Antibody replacements against a thioredoxin family protein

A tryptophan, with its broad aromatic ring, sits just ahead of the paired cysteines typical of the thioredoxin family. The target here is a member of that family from Ohtaekwangia sp., possibly one domain of a longer protein, and the binder is an antibody Fv. All structures and binding effects below are model predictions, and none is an experimental finding.

Target sequence: MESLKHVTGIHPGISLQGFSLIYLYTDWCIPCAMMAPVLDNFSKSTNTTVIPVNIEKRPAEASIFEVYDIPTFILFKDAEVVWQHSGIISETTLREIVQSIQKTQ

Starting binder: VH: QVQLQETGGGLVQPGGSMKISCVTSGFTSRYYRISWVRQSPGKGLEWVAEIPSKSSGGTTYYAPSVKGRFTVSRDDSQNMVYLQMNNLRAEDTGIYYCAQLDTRSYALNYWGQGTTVTVSS VL: DIVLTQTPLTLPVSPGQRATISCRASQSLDVDGFALMNWYQQKPGQPPKLLVHAVDILASGVPARFSGSGSGTDFTLTIHPVEPEDFATYYCQQANYGTSTFGGGTKLEIK

Co-folded model of the target and the binder:
């Protein structure tokens, strides 16, 4: 668990158990707007907490993740990063990632 | 000022392999997203492959026409993006561009000048 | 795969006139009222240059005589009035869901 030893100030919304998704975006971002309904459906169907971080309004939070592409998704399981992706992603793919990680306990 | 420059093109026989490069400079961070786009006589522009920044989890994307034959990779310490092309065919002949994908617009904003790959016996 | 069909293949116009270039997608590009349809200009011996993104948003430095429009499967690039420097080949591009395709191109020629 090297990431936990080096992460001071893990985002307070990340669950210590279960899935959390950090979603990094800006207000003027067409792909980010397209992702809104995808993330709503994903959150409900997988019981995953989605934590949006506006990288322009909260640059200190964004710098912790070293984010330079938007949108960016960082998936946590039990407060450990298990997957990360930048760019558009389908709801189906996002669900498959969660399902795959659940099966490899 | 952002600049992209492709190198490594040339003549190759069908079934052969070639690696072409994209030298990048002027980005304000080392985390940028690159697409390869080729242009063949008579077919126009064709998107080929895409590589995100390393911070993005590293998933690469390929057009169906090249999937399984082409591999995109990057070396950020040298400001290089590579396209490894295997089992080349005549229809792979063209000018190969690297271009920066702006994820806010999902458009190719900065382009290199291109390098020519010719697949001919 | 989404196929983009551009019409016409060649478009002869005189400077000062209006040019209209069509791009038709094999399936709708609409996602909740948005589409990622881009347009590029290419002159001989040069790489493509971005003109329009997200259907109708002009890239920085692109003159107002260029405009994009459309939705669903039907998209249009309009140049009005056509200037001598506008004679070039134009490509549409869709970029939904991490992959993209280009149209076949439209060559704008002096009449």
């Amino acid at each position: 668990m090297e990431s936990l030893k080096h992460v001071t100030g893990i985002h307070p919304g990340i669950s210590l158990q279960g899935f959390s998704l950090i979603y990094l975006y800006t207000d003027w971002c067409i792909p980010c707007a397209m992702m809104a309904p995808v993330l709503d459906n994903f959150s409900k169907s997988t019981n995953t907490t989605v934590i949006p971080v506006n990288i322009e309004k909260r640059p200190a939070e964004a710098s912790i993740f070293e984010v330079y592409d938007i949108p960016t998704f960082i998936l946590f399981k039990d407060a450990e990063v298990v997957w990360q992706h930048s760019g558009i992603i389908s709801e189906t793919t996002l669900r498959e990632i969660v399902q795959s990680i659940q099966k490899t306990q | 000022q952002v600049q992209l420059q492709e190198t490594g093109g040339g003549l190759v026989q069908p079934g052969g392999s070639m690696k072409i490069s994209c030298v990048t400079s002027g980005f304000t961070s080392r985390y940028y997203r690159i697409s390869w786009v080729r242009q063949s006589p008579g077919k126009g522009l064709e998107w080929v492959a895409e590589i995100p920044s390393k911070s993005s989890g590293g998933t690469t994307y390929y057009a169906p026409s090249v999937k399984g034959r082409f591999t995109v990779s990057r070396d950020d310490s040298q400001n290089m993006v590579y396209l490894q092309m295997n089992n080349l065919r005549a229809e792979d002949t063209g000018i190969y561009y690297c271009a920066q994908l702006d994820t806010r617009s999902y458009a190719l904003n900065y382009w290199g000048q291109g390098t020519t790959v010719t697949v001919s016996s | 795969d989404i196929v983009l069909t551009q019409t016409p293949l060649t478009l002869p116009v005189s400077p000062g006139q209006r040019a209209t270039i069509s791009c038709r997608a094999s399936q709708s590009l609409d996602v909740d009222g948005f589409a990622l349809m881009n347009w590029y200009q290419q002159k001989p011996g040069q790489p493509p240059k971005l003109l329009v993104h997200a259907v109708d948003i002009l890239a920085s430095g692109v003159p107002a005589r260029f405009s994009g429009s459309g939705s669903g499967t039907d998209f249009t690039l309009t140049i009005h009035p056509v200037e001598p420097e506008d004679f070039a080949t134009y490509y549409c591009q869709q970029a939904n869901y991490g992959t993209s395709t280009f149209g076949g191109g439209t060559k704008l020629e002096i009449k």

HC and LC mark residues of the binder's heavy and light chains, and residues with neither mark belong to the target. Numbering is sequential along each chain, without an antibody numbering scheme. Each mutant is built on the best design so far and compared with it.

Does R to W at HC position 104, with G to S at LC position 98, leave predicted affinity intact? These sit in CDR-H3 and CDR-L3, and their contacts are unknown because the starting design has no reliable pose. No, predicted affinity drops. The mutant has no reliable pose either, which makes the comparison tentative.

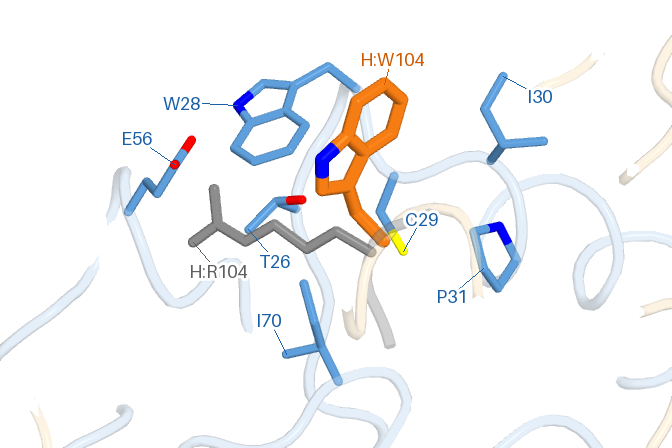
R to W at HC position 104 near W28, I30 and E56, with the old side chain gray, the new one orange and target residues blue. In every panel, a dashed line is a polar contact in that particular model; a bond that most other predictions lack is treated as absent in the text.

Up, down or flat: how does S to D at HC position 53 affect binding? This CDR-H2 serine has no established partner. Down, by prediction. The loop gains a negative charge, but the placement remains too uncertain to say what it meets.

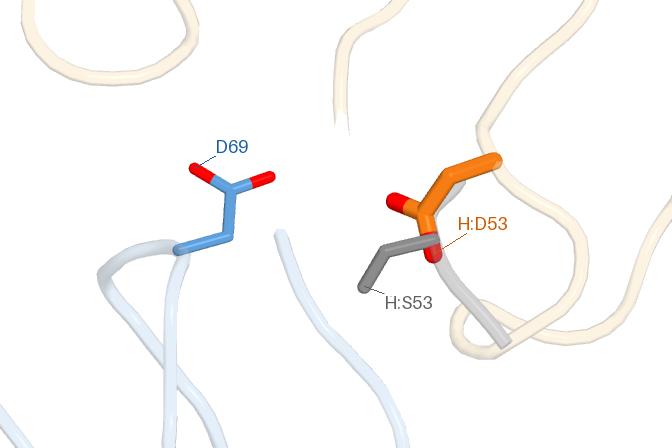
S to D at HC position 53, shown with D69.

Is R to E at HC position 30, with L to R at LC position 36, predicted to strengthen or weaken binding? Both lie in the first CDR of their chains, with no known contacts. It is predicted to weaken it. One charge is reversed and another added, and no settled pose emerges to explain the result.

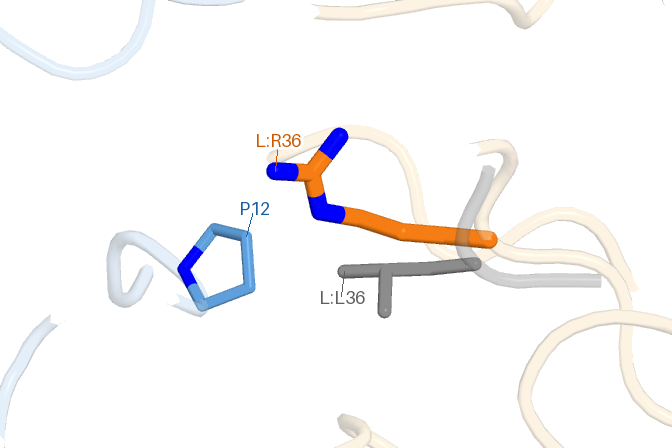
L to R at LC position 36 near P12, with the old binder laid onto the new pose.

How does Y to R at HC position 106 stack up against the best design so far? What this CDR-H3 ring touches is unresolved. The mutant falls behind in predicted binding. It trades an aromatic surface for a flexible cation and still cannot be placed with confidence.

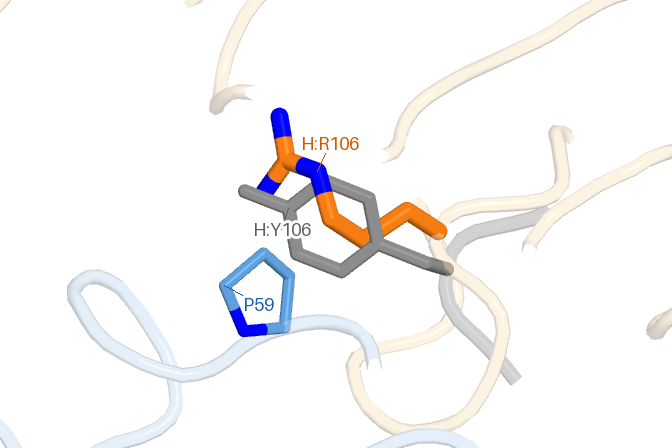
Y to R at HC position 106 near P59, with the old binder laid onto the new pose.

Briefly: L to R at LC position 36 plus Y to F at LC position 97, and binding? Neither the leucine nor the CDR-L3 tyrosine has a defined contact. The pair impairs predicted binding. Docking stays uncertain, and the added charge cannot be judged apart from the lost hydroxyl.

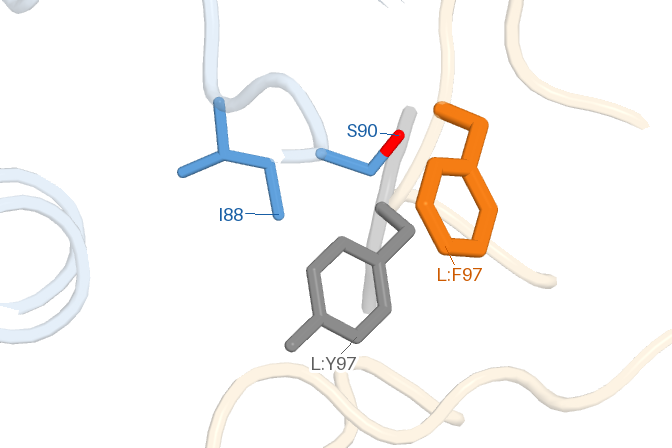
Y to F at LC position 97, shown with I88 and S90.

Does affinity hold with S to F at HC position 29 and L to I at LC position 36? The old residues, in CDR-H1 and CDR-L1, have no assignable partners. No, modelled affinity falls. There is again no trustworthy pose to give a reason, and the starting design remains the best so far.

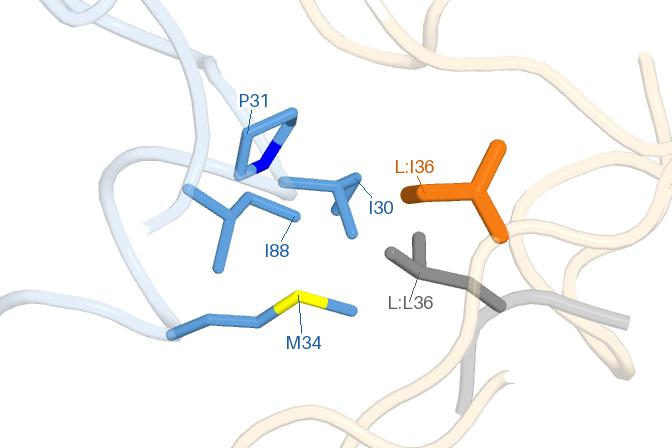
L to I at LC position 36, shown with I30, P31, M34 and I88.

Up, down or flat for S to D at HC position 53 with G to N at LC position 98? The serine and glycine have no known contacts. Up, by a large predicted margin, and both replacements are carried forward. A credible pose appears, in which HC D53 grazes D69 and LC N98 hydrogen bonds to the backbone of S86. That residue lies in a strand, whose backbone plausibly gives the asparagine amide a fixed anchor. The aspartate alone was unfavorable, so the asparagine seems needed, but it is never tested alone and the gain belongs to the pair.

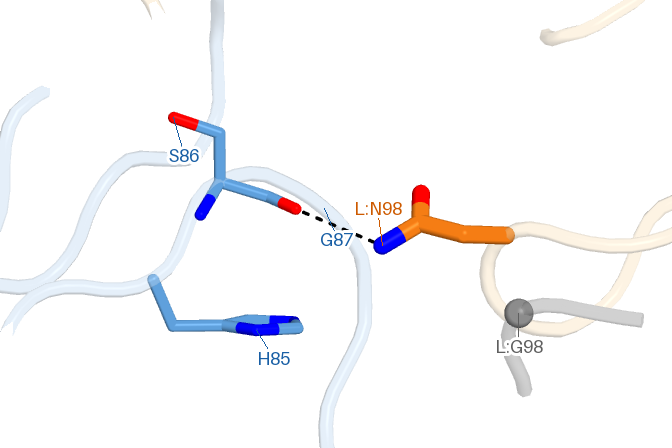
G to N at LC position 98, shown with H85, S86 and G87.

Is T in place of L at LC position 36 expected to strengthen or weaken binding? The leucine now rests against M34 and I88. It is expected to weaken it greatly, and the pose becomes unreliable. Threonine is shorter and partly polar, so it probably cannot span these two hydrophobic side chains.

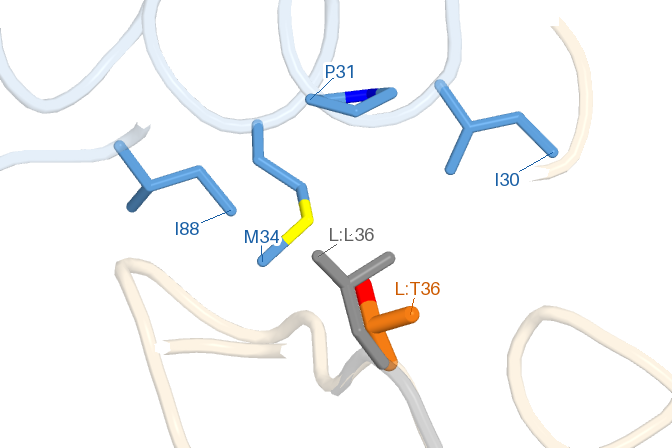
L to T at LC position 36 near M34 and I88, with the mutant laid onto the earlier design's pose.

How does G to P at HC position 57, with Y to R at HC position 106, compare with the best design so far? The CDR-H2 glycine just brushes S3, while the tyrosine lies against P31 and G87. The mutant is far behind in predicted binding and has no dependable pose. Arginine may suit that uncharged surface poorly, and proline may distort a loop that needs glycine's flexibility. Either could be responsible.

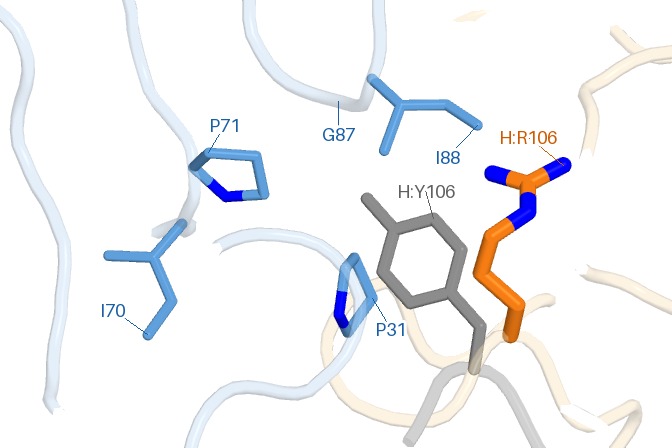
Y to R at HC position 106, shown with P31, I70, P71 and G87.

Briefly: D to S at LC position 32 and binding? This CDR-L1 aspartate leans on P37. The replacement improves predicted binding and is kept. The serine retains P37, adds contact with M34 and hydrogen bonds to the M34 backbone. A small neutral hydroxyl probably fits this hydrophobic helix better than a carboxylate, which is costly to pull out of water and cannot donate to a backbone carbonyl.

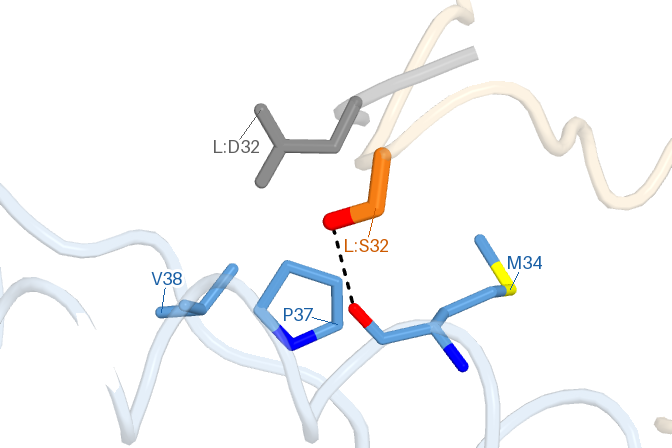
D to S at LC position 32, shown with M34, P37 and V38.

Is affinity intact after R to Y at HC position 104 and V to D at LC position 31? The arginine forms a salt bridge with E56 and a backbone-to-backbone hydrogen bond with I30, and the valine sits against M34. No, predicted affinity drops sharply, and the binder can no longer be placed reliably. The pair removes a positive charge that had a partner and puts a negative one where methionine had a nonpolar neighbor. Both could contribute.

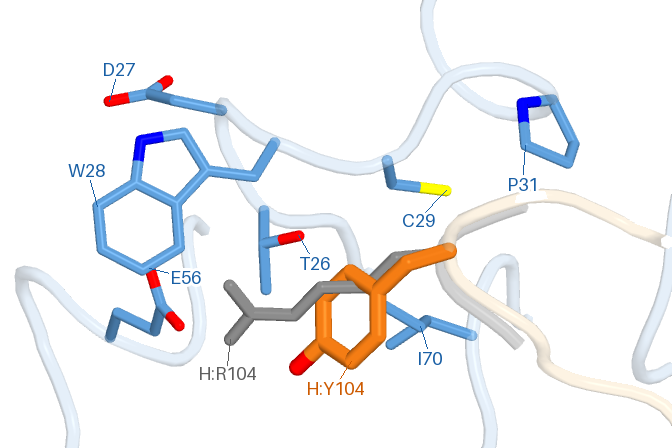
R to Y at HC position 104, shown with W28, C29, P31 and E56.

Up, down or flat for R to Y at HC position 104 alone? The arginine's partners are again E56 and the I30 backbone. Down, by prediction, though the pose survives. The tyrosine keeps the backbone bond, lies against W28 and C29, and hydrogen bonds to E56. HC S56 and HC Y106 gain contacts, but HC R30 loses Y68 and HC Y31 loses I55 and E56. A neutral hydrogen bond seems only a partial substitute for the salt bridge. This milder loss also implicates LC D31 in the previous mutant's collapse.

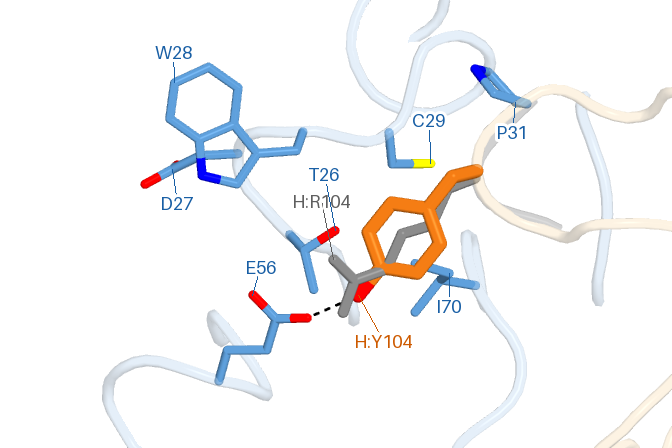
R to Y at HC position 104, shown with W28, C29 and E56.

Are D to G at LC position 30 and L to F at LC position 36 predicted to strengthen or weaken binding? The aspartate makes no consistent target contact, and the leucine touches M34. They are predicted to weaken it greatly, leaving no credible pose. The ring may be too bulky for the leucine's place, or glycine may loosen CDR-L1, and this mutant cannot tell the two apart.

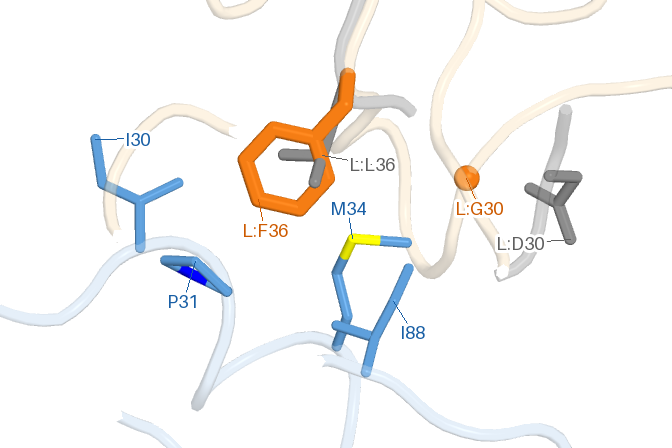
L to F at LC position 36 and D to G at LC position 30, shown with I30, P31, M34 and I88.

How does T to F at HC position 103 stack up against the best design so far? This CDR-H3 threonine only skims C29, P31, D69 and I70. The mutant is behind in predicted binding. The phenylalanine settles against I70, HC R104 gains a hydrogen bond to the D27 backbone and HC Y106 meets G87, but HC Y31 loses E56 and I70. The large ring may win its contact by crowding out a neighbor.

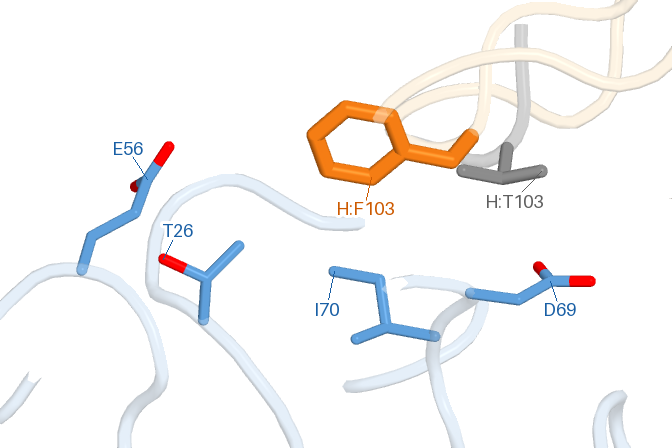
T to F at HC position 103, shown with T26, E56, D69 and I70.

Briefly: R to F at HC position 104 and binding? The arginine pairs with E56 and bonds to the I30 backbone. The replacement severely impairs predicted binding. Like tyrosine, phenylalanine keeps the backbone bond and touches W28 and C29, but it offers E56 nothing. HC Y31 also loses E56 and I70, and HC S55 loses V67. The order of arginine, then tyrosine, then phenylalanine suggests that a polar tip matters here, preferably a positive one.

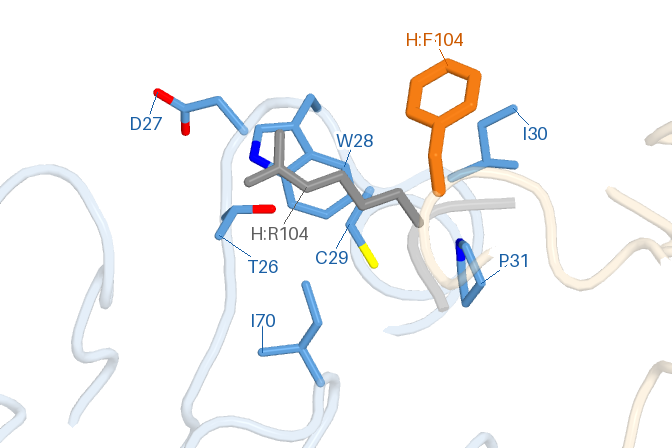
R to F at HC position 104, shown with W28, C29 and I30.

Does R to H at HC position 33, with R to W at HC position 104, leave affinity intact? These arginines form salt bridges with D69 and E56 respectively, and the second also bonds to the I30 backbone. No, computed affinity falls steeply and the pose becomes uncertain. Histidine is shorter and mostly neutral, and tryptophan is uncharged, so losing both ion pairs is a likely cause, though their shares are unknown.

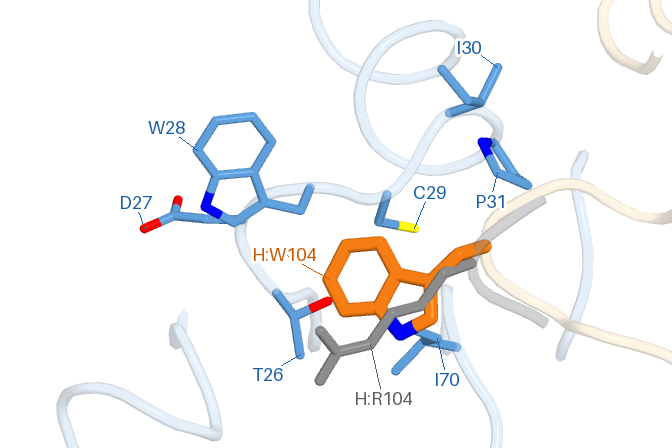
R to W at HC position 104 near W28, C29 and I30, with the mutant laid onto the earlier design's pose.

Up, down or flat for T to L at HC position 103? The threonine makes only glancing contact with C29, P31, D69 and I70. Up, by prediction, and the replacement is kept. The leucine nestles against D69 and I70. HC Y31 and HC R104 gain contact with W28, and HC P52 with D69, while HC Y31 loses E56, HC S55 loses V67 and LC S32 loses its packing against M34. Leucine seems to fill space that threonine leaves open, and unlike phenylalanine it lets HC Y31 stay on I70.

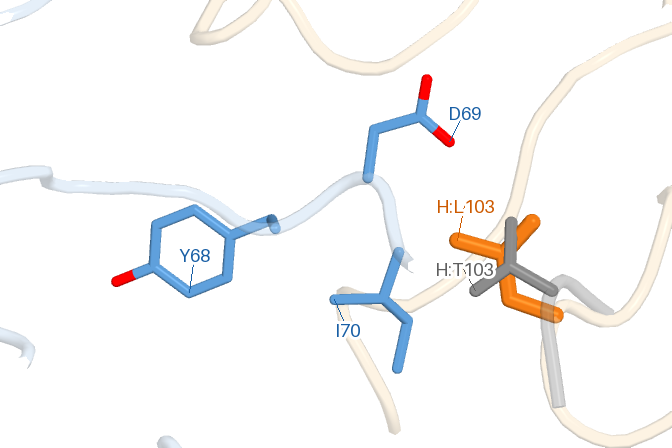
T to L at HC position 103, shown with Y68, D69 and I70.

That mutant is the best design overall, with a confidently modelled interface and far better predicted binding than the start. It carries HC D53, HC L103, LC S32 and LC N98.

Final binder: VH: QVQLQETGGGLVQPGGSMKISCVTSGFTSRYYRISWVRQSPGKGLEWVAEIPDKSSGGTTYYAPSVKGRFTVSRDDSQNMVYLQMNNLRAEDTGIYYCAQLDLRSYALNYWGQGTTVTVSS VL: DIVLTQTPLTLPVSPGQRATISCRASQSLDVSGFALMNWYQQKPGQPPKLLVHAVDILASGVPARFSGSGSGTDFTLTIHPVEPEDFATYYCQQANYNTSTFGGGTKLEIK

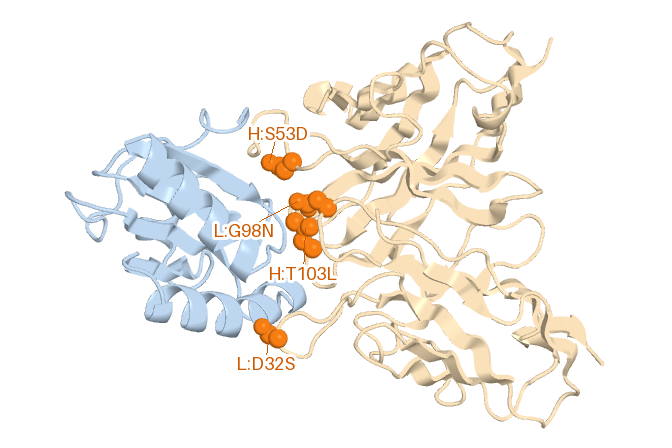
The whole final complex, with the target pale blue, the binder pale orange and the side chains that differ from the start as orange spheres.

What does this target want from a binder? Around W28 and the loop from Y68 to P71, the predictions favor a medium-sized aliphatic residue at HC 103, flanked in the model by two tyrosines. HC Y31 covers W28, I55, Y68 and I70, while HC Y106 covers P31, I70, P71 and G87 and bonds to the I70 backbone. They also favor keeping HC R33 opposite D69, and arginine at HC 104. In the final model the latter rests on W28 and bonds to the I30 backbone, although its E56 salt bridge is no longer evident.

On the light chain, the predictions favor nonpolar side chains around M34, as supplied by LC V31, LC F34 and LC L36, and small neutral residues that bond to target backbone: LC S32 at M34, and LC N98 at S86, which comes paired with HC D53. They disfavor aromatic rings at HC 103 and HC 104, threonine at LC 36, and probably negative charge beside the helix bearing M34 and P37.